# Recognition of a DUF6189 family protein by a nanobody

The target was a DUF6189 family protein from Actinomycetes.

Target sequence: MEIRELAELTGRVIDRVVPRLEARGSAARYAESIRGANRAGEWQIALESLVGVLADEGIAVTADDHRDLTRLFDHFARSRSADVRSRAELGRSDLDKVVVS

Starting nanobody, numbered sequentially along the chain: EVQLVESGGGLVQPGGSLRLSCAASGYTYGIYRTGWYRQAPGKGREFVAAITRRNITNYADSVKGRFTISRDNSKNTVYLQMNSLRAEDTAVYYCAAWSFEDGFSWYWGQGTQVTVSS

Modelled complex:
Amino acid sequence: MEIRELAELTGRVIDRVVPRLEARGSAARYAESIRGANRAGEWQIALESLVGVLADEGIAVTADDHRDLTRLFDHFARSRSADVRSRAELGRSDLDKVVVS
Amino acid sequence: EVQLVESGGGLVQPGGSLRLSCAASGYTYGIYRTGWYRQAPGKGREFVAAITRRNITNYADSVKGRFTISRDNSKNTVYLQMNSLRAEDTAVYYCAAWSFEDGFSWYWGQGTQVTVSS
């Protein structure tokens, strides 16, 4: 996945999913930090934070969003960086716990 | 702004058990998740286990069924109970905390050595 495609897909997923956090009092506090990380180009941080909050708060996503998140974490899982791959393992584990509706 | 101190490492025989502790201090309000990573000589850091403030747990496949992560809310402390230890579990175990304050940051402890040897 090229950097342009990574940035565009990440942005679309965040725009579609973060409003679900904003609708929850307990989860709304994370929304600004996730959007900020995304704007700063910290896409893995933004996406890790997003799926962690979704799983922890039991917030559902659509099947399309879950598929897009899977593609994004698959990209990180192929990194040459052991740290990037190791963080992606946790994110994939969170994603497996995210409710799909 | 967050300090993590690991304890409970040591030398143990195969099949034995150890309990690691990670005590957090400083600005702990923003800690969303605490977990354990490990690093064997010549290898990168490997995810082991993590727990959220709401007790959602994650485990690496290599430790499922043998390791249990838990937390004590009153002590800002996270525990890793390691049972049925094997030689391949030999590593330095690092506590890591993930904070959402100030744009999400990772904090790392100094590590505690676990050696599994007969």

All structures and binding effects described here are computed predictions, and none was measured by experiment.

## CDR2 and the surrounding loops

For the first mutant, carrying Thr52Leu and Arg54Thr in the nanobody's CDR2, the predicted outcome was a loss of affinity against the reference, meaning the best design so far and here the starting sequence. Thr52 had hydrogen-bonded to target Asp56, while Arg54 had formed salt bridges with target Asp56 and Glu57. The substitutions removed both a hydroxyl and a positive charge from beside this acidic pair. The mutant could not be placed reliably on the target, so its own contacts were unknown.

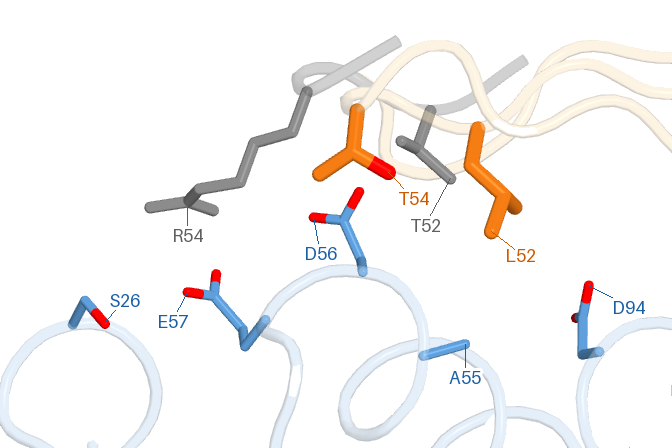
Arg54Thr and Thr52Leu near target Asp56 and Glu57, with old side chains in gray, new ones in orange and target residues in blue. Each close-up shows one of several predicted models, with close polar atoms joined by dashes; the text follows the consensus of the predictions, so the two can differ.

The model estimated that Asn58Gly, Gly103Glu and Phe104Leu together diminished binding. Asn58 had hydrogen-bonded to target Ser93 and Asp94, Phe104 had lain against target Ser33, Ile34, Ile45 and Ser49, and Gly103 had lacked a steady partner. No dependable complex emerged, but losing the amide or the broad aromatic face could have been responsible.

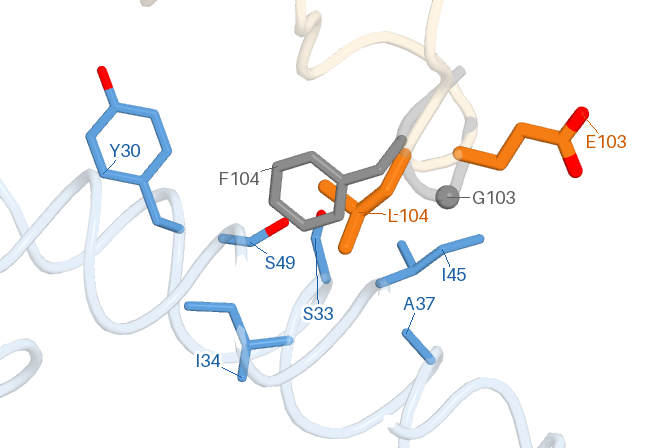
Phe104Leu and Gly103Glu with target Ser33, Ile34, Ile45 and Ser49.

The binder bearing Ala50Val was predicted to hold the target less well than the reference. Ala50 had only grazed target Leu90. The valine mutant had no well-defined binding mode, which suggested that the space might be too narrow for a branched side chain.

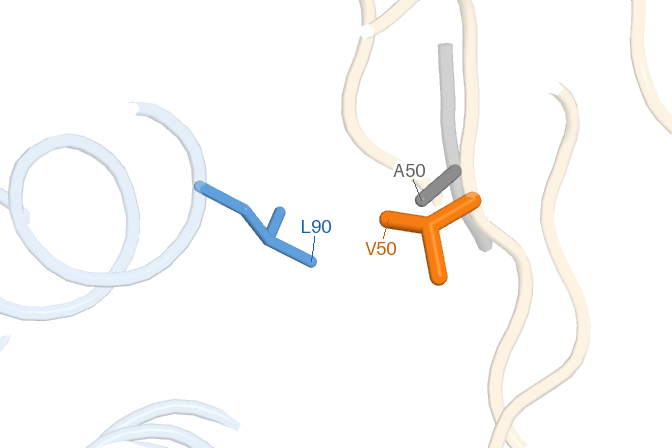
Ala50Val beside target Leu90.

Relative to the reference, Tyr29Trp with Asn58Gln made the modelled interaction weaker. Tyr29 in CDR1 had merely brushed target Arg29, whereas Asn58 had engaged target Leu90, Ser93 and Asp94. Glutamine carries the same amide one methylene farther out, which may have spoiled the hydrogen-bond geometry. The mutant's placement was uncertain, however, and the tryptophan could also have contributed.

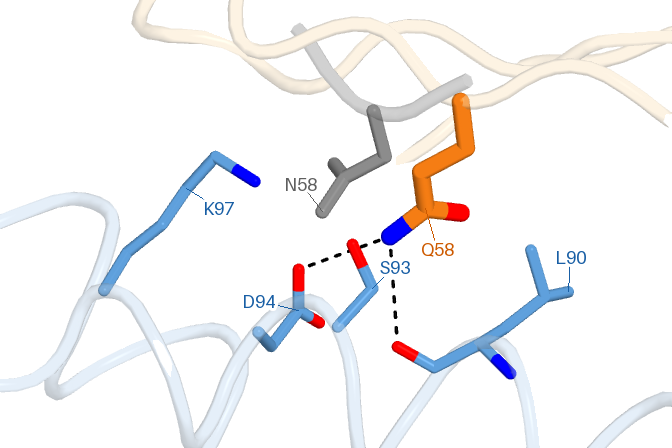
Asn58Gln with target Leu90, Ser93, Asp94 and Lys97.

For Arg54Tyr, Ile56Val and Thr57Tyr, the prediction was a large loss of affinity. Arg54 had paired with target Asp56 and Glu57, the binder's Ile56 had rested on the same aspartate, and the backbone of Thr57 had hydrogen-bonded to target Lys97. The loop lost a charge and took on two bulky rings at once, and without a credible complex these effects could not be separated.

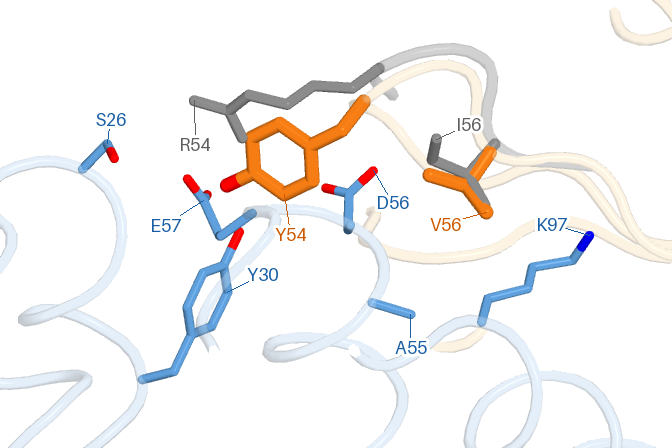
Arg54Tyr and Ile56Val laid onto the reference pose, near target Ala55, Asp56, Glu57 and Lys97.

By the model's estimate, Arg33Tyr with Phe104Tyr reduced binding. Arg33 had lain along target Leu90 and formed a salt bridge with target Asp94, which neutral tyrosine could not reproduce. Phe104Tyr added a hydroxyl to a ring that had contacted target Ile34 and Ile45. Either might have been costly, but the new contacts could not be established.

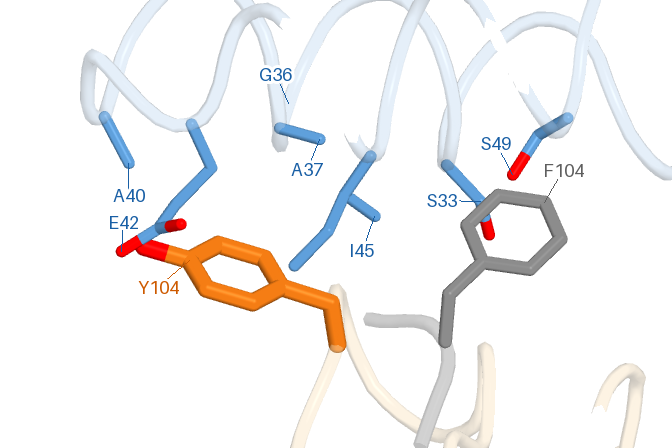
Phe104Tyr with target Ser33, Ala37, Ile45 and Ser49.

A binder carrying Arg54Lys, Asn58Thr and Gly103Met was expected to bind more weakly than the reference. Lysine kept the charge facing target Asp56 and Glu57, threonine lacked the amide that had reached target Ser93 and Asp94, and methionine added bulk where there had been no steady contact. This mutant also found no settled orientation, leaving the cause open.

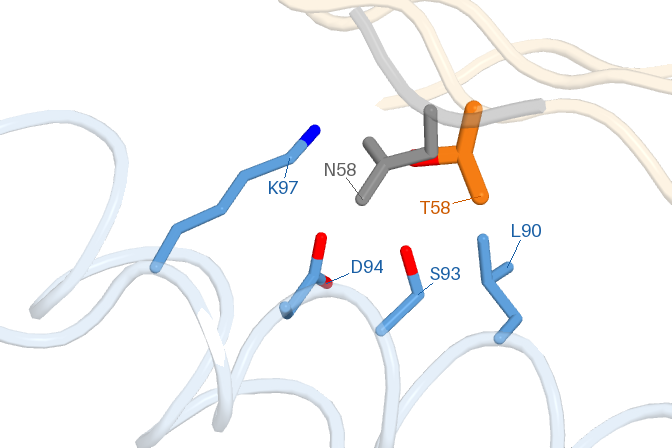
Asn58Thr with target Leu90, Ser93, Asp94 and Lys97.

Compared with the reference, Tyr29Asp and Thr52Glu made the computed interaction much weaker. Tyr29 had made only glancing contact with target Arg29, but Thr52 had hydrogen-bonded directly to target Asp56. Glutamate there would set one carboxylate against another. Such repulsion was a plausible explanation, although no trustworthy structure was available to support it.

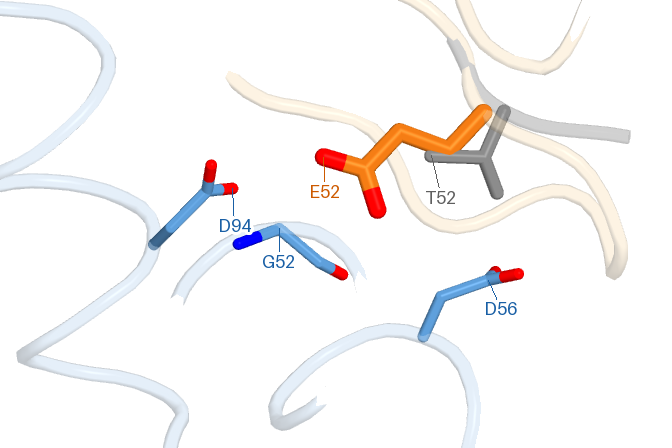
Thr52Glu laid onto the reference pose, with target Gly52, Asp56 and Asp94.

## The tip of CDR3

For Glu101Gly, the predicted affinity was essentially unchanged. Glu101 had no persistent partner on the target, and the glycine only skimmed target Ser33. The acidic side chain apparently contributed little, and the starting design remained the reference.

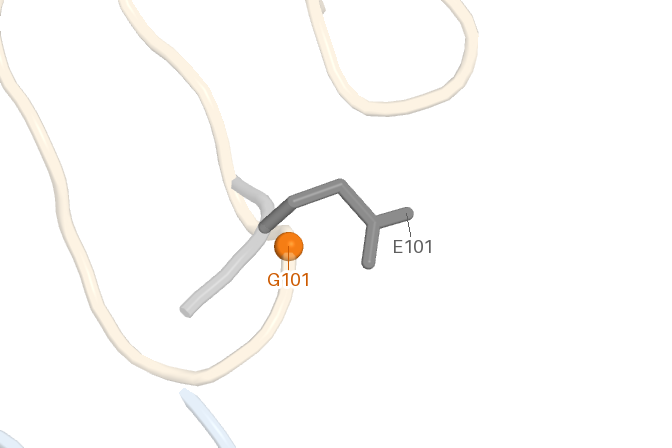
Glu101Gly, with no target residue close enough to be drawn.

The model estimated that Gly103Glu alone left binding about the same, and it was not retained. Glycine had made no steady contact, and glutamate touched target Ser33 only lightly. This suggested that the earlier loss with Asn58Gly, Gly103Glu and Phe104Leu had owed more to position 58 or 104.

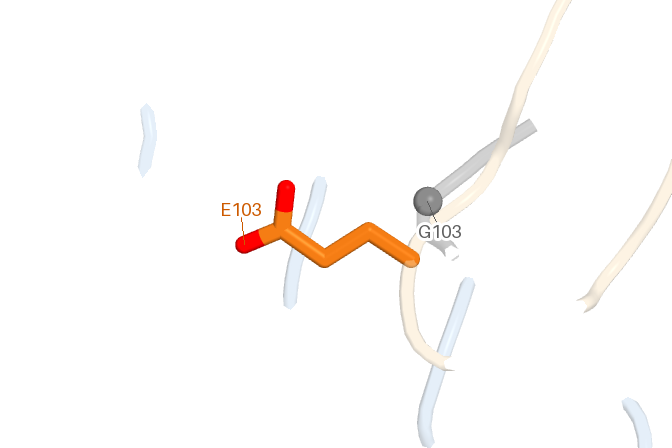
Gly103Glu, with no target residue within drawing range.

## Around target Asp56 and Tyr30

The binder bearing Ile56Arg and Asp102Pro was predicted to hold the target better, and it became the reference. Where isoleucine had simply rested on target Asp56, arginine formed a salt bridge with it and hydrogen-bonded to the backbone of target Ala55. It also lay against target Lys97 despite their like charges, while Asn58 lost its packing against target Ser93. Neither aspartate nor proline at position 102 contacted the target steadily. The new ion pair offered the most visible explanation, but proline might also have helped by stiffening CDR3.

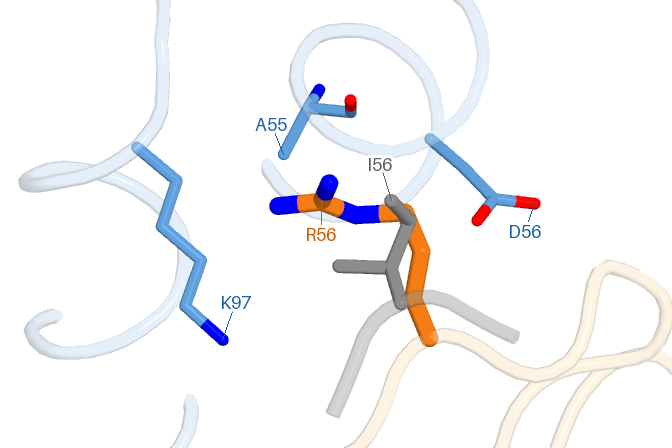
The binder's Ile56Arg with target Ala55, Asp56 and Lys97.

Relative to this reference, Phe100Arg made the predicted interaction weaker. Phe100 had packed against target Arg29 and Tyr30 and hydrogen-bonded through its backbone to target Ser33. Arginine stayed on target Tyr30 but reached toward target Val53 and formed a salt bridge with target Asp56. Meanwhile the binder's Tyr32 lost its contacts with target Gly52 and Asp56. The ion pair, and some new packing by Tyr37 and Asn58, apparently did not repay the loss of the ring and the disturbance of its neighbor.

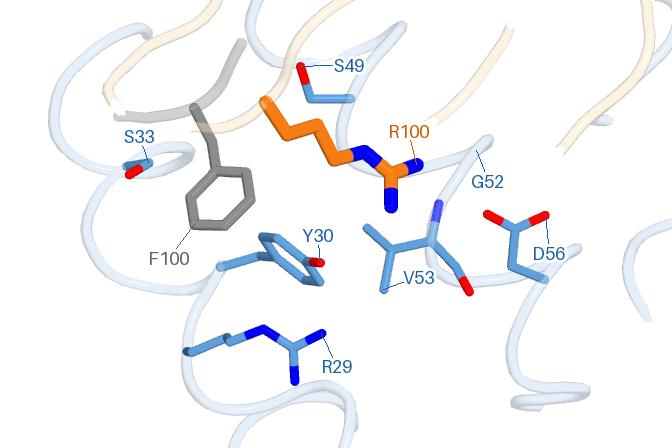
Phe100Arg with target Arg29, Tyr30, Ser33, Val53 and Asp56.

## CDR3 and the surface from target Arg29 to Ser49

For Trp98Lys, the predicted outcome was a large gain of affinity, and the substitution was carried forward. Tryptophan had packed against and hydrogen-bonded to target Ser49. Lysine preserved both contacts and added a salt bridge to target Glu48.

The effects extended to the framework, where Tyr37 met target Ser86 and Arg45 paired with target Asp83. Phe104 exchanged target Ile45 for target Tyr30, and Arg56 lost its hydrogen bond to target Ala55. The benefit could thus have come from the new charge, or from removing a bulky indole and letting the whole binder settle differently.

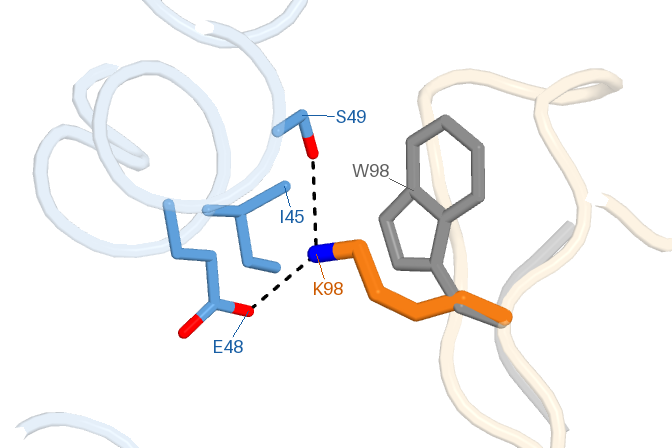
Trp98Lys with target Ile45, Glu48 and Ser49.

On this new background, the model estimated that Phe100Arg greatly diminished binding. Arginine still touched target Tyr30, but it formed no salt bridge and brought its charge close to target Arg29, against which phenylalanine had packed. The backbone hydrogen bonds from position 100 to target Ser33 and from Phe47 to target Ser86 disappeared. Repulsion may have compounded the loss of the aromatic ring.

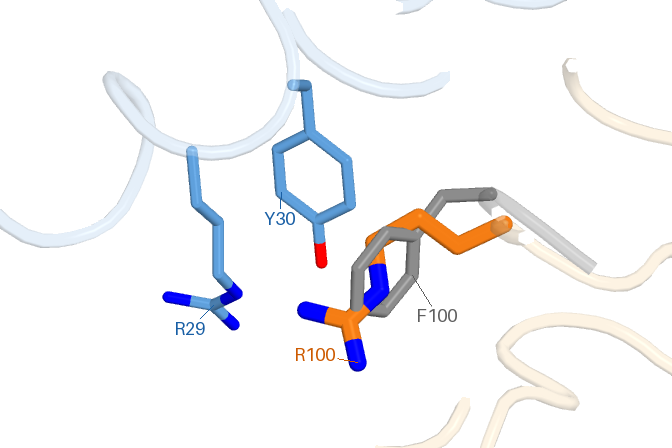
Phe100Arg beside target Arg29 and Tyr30.

The binder combining Phe100Arg, Gly103Glu and Trp106Tyr was predicted to bind far less well than the reference. Gly103 had lightly touched target Ser33, Ala37 and Ile45, while Trp106 had hydrogen-bonded to target Glu48 and lain against target Arg87. No reliable complex was obtained. Phe100Arg was the likeliest cause, having produced a large predicted loss by itself.

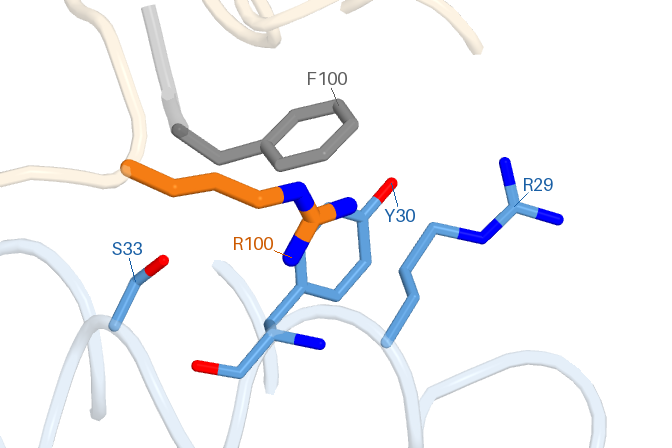
Phe100Arg laid onto the reference pose, with target Arg29, Tyr30 and Ser33.

Against the same reference, Tyr32Phe, Lys98Leu and Trp106Tyr made the modelled interaction stronger, and all three were kept. Phe32 gave up the tyrosine's hydrogen bonds to the backbone of target Gly52 and Val53, yet packed more widely, across target Tyr30, Gly52, Val53 and Asp56. Tyr106 preserved the tryptophan's contacts with target Glu48 and Arg87 and added target Ile45.

Leu98 only brushed target Ile45 and Ser49, and the binder's Arg33 took over the salt bridge to target Glu48. No single substitution could be credited, but in this combination position 98 needed no charge. That was consistent with lysine and leucine both helping by being smaller than tryptophan.

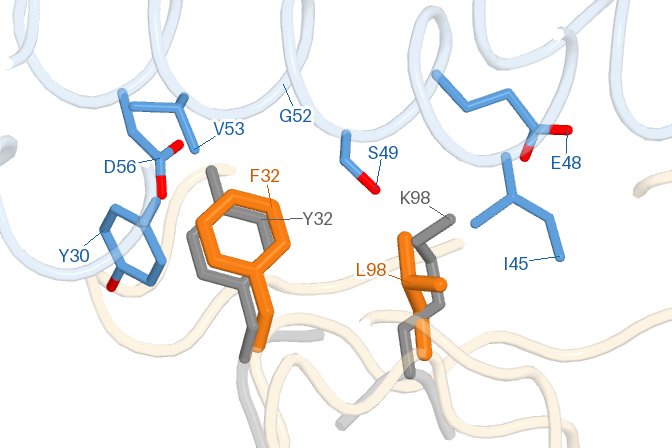
Tyr32Phe and Lys98Leu with target Tyr30, Glu48, Ser49, Gly52 and Val53.

## The loops facing the target's acidic residues

For Arg54Ile with Phe100Trp, the prediction was little change in affinity, and the reference stood. Isoleucine kept contact with target Asp56 but lost the arginine's salt bridge to target Glu57. Tryptophan retained the phenylalanine's contacts with target Tyr30 and Ser33 and added packing against target Arg29, while Phe47 traded its hydrogen bond to target Ser86 for simple contact. Either both substitutions were tolerated or their effects cancelled.

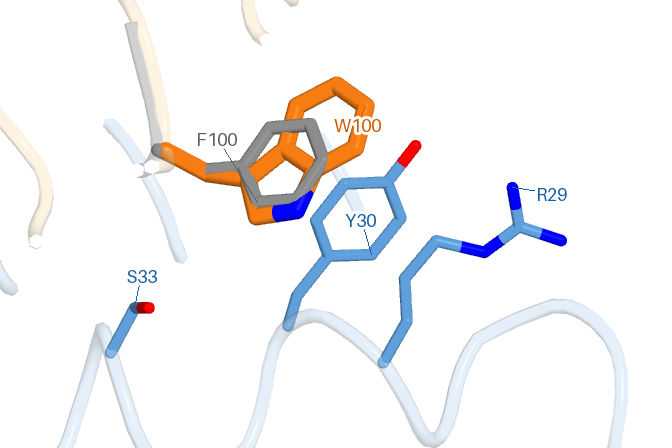
Phe100Trp with target Arg29, Tyr30 and Ser33.

The model estimated that Arg53Tyr, Arg56Asp and Pro102Ser sharply reduced binding. Tyr53 removed a positive charge near target Arg29 and hydrogen-bonded to target Tyr30 and Glu57, and Ser102 lost only a faint contact with target Ser33. At position 56, however, the salt bridge to target Asp56 gave way to a carboxylate close to target Asp56 and Asp94. That repulsion plausibly outweighed new salt bridges from the introduced aspartate to target Lys97 and from Arg54 to target Asp56, although the other substitutions may have shared the cost.

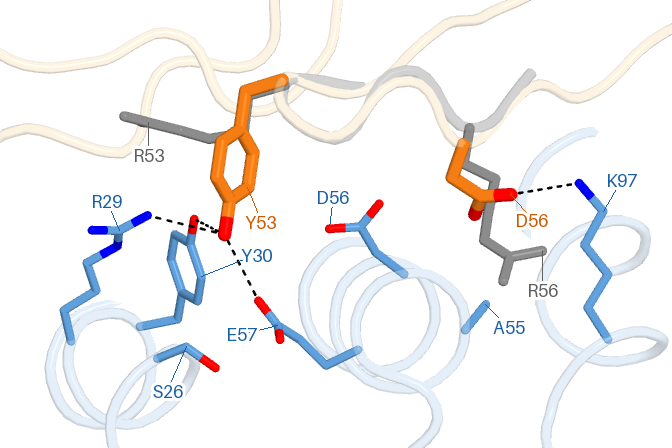
The binder's Arg56Asp and Arg53Tyr with target Arg29, Tyr30, Asp56, Glu57 and Lys97.

The binder bearing Phe32His, Arg33Lys and Gly103Asp was expected to hold the target far more weakly than the reference. Of the phenylalanine's partners, the smaller, more polar histidine retained only target Asp56. Lysine still paired with target Asp94 but no longer bridged to target Glu48, as the longer arginine had done. Asp103 made no steady contact where glycine had grazed target Ser33, and the backbone hydrogen bonds of Phe47 and Phe100 were lost. The contacts pointed toward the CDR1 substitutions without distinguishing between them.

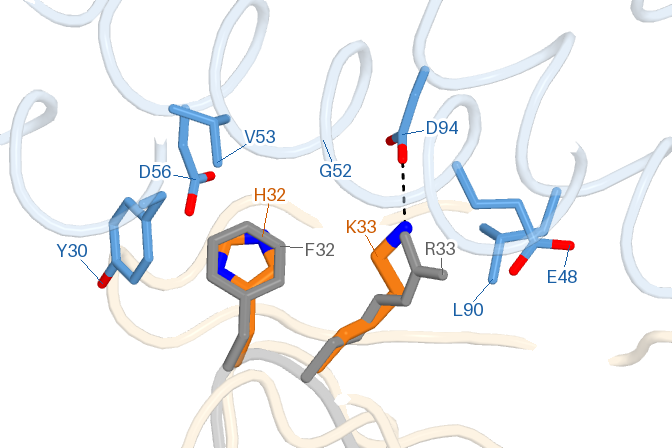
Arg33Lys and Phe32His with target Tyr30, Glu48, Val53, Asp56 and Asp94.

## The interface as a whole

The best design was the reference established by Tyr32Phe, Lys98Leu and Trp106Tyr. It differed from the starting nanobody by Tyr32Phe, Ile56Arg, Trp98Leu, Asp102Pro and Trp106Tyr, had a confidently modelled interface, and was predicted to bind far better.

Final sequence: EVQLVESGGGLVQPGGSLRLSCAASGYTYGIFRTGWYRQAPGKGREFVAAITRRNRTNYADSVKGRFTISRDNSKNTVYLQMNSLRAEDTAVYYCAALSFEPGFSYYWGQGTQVTVSS

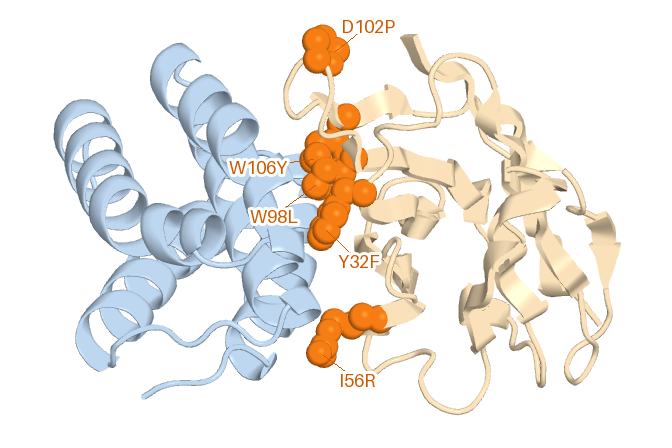
The final complex, with the target in pale blue, the binder in pale orange and side chains that differ from the start as orange spheres.

The predictions favored a binder that met the target's carboxylates with positive charges and hydrogen-bond donors. Arg33 spanned target Glu48 and Asp94, Arg56 and Thr52 converged on target Asp56, and the short amide of Asn58 reached target Ser93 and Asp94. The framework also took part, with Tyr37, Arg45 and Phe47 lying along the target helix from Asp83 to Leu90.

They also favored aromatic packing: Phe32 over target Tyr30 and Val53, phenylalanine or perhaps tryptophan at position 100 beside target Tyr30, Phe104 against target Ile34 and Ile45, and Tyr106 between target Glu48 and Arg87. The clearest single gain came from replacing Trp98 with a slimmer side chain, while position 50 preferred alanine to valine. Positions 101 and 103 tolerated the single substitutions made there, and the salt bridge from Arg54 appeared dispensable alongside Trp100.

The predictions argued most directly against arginine at position 100. With less certainty, because the substitutions came in groups, they also disfavored acidic residues at positions 52 and 56, replacement of Arg33, Asn58 or Phe104, and histidine at position 32.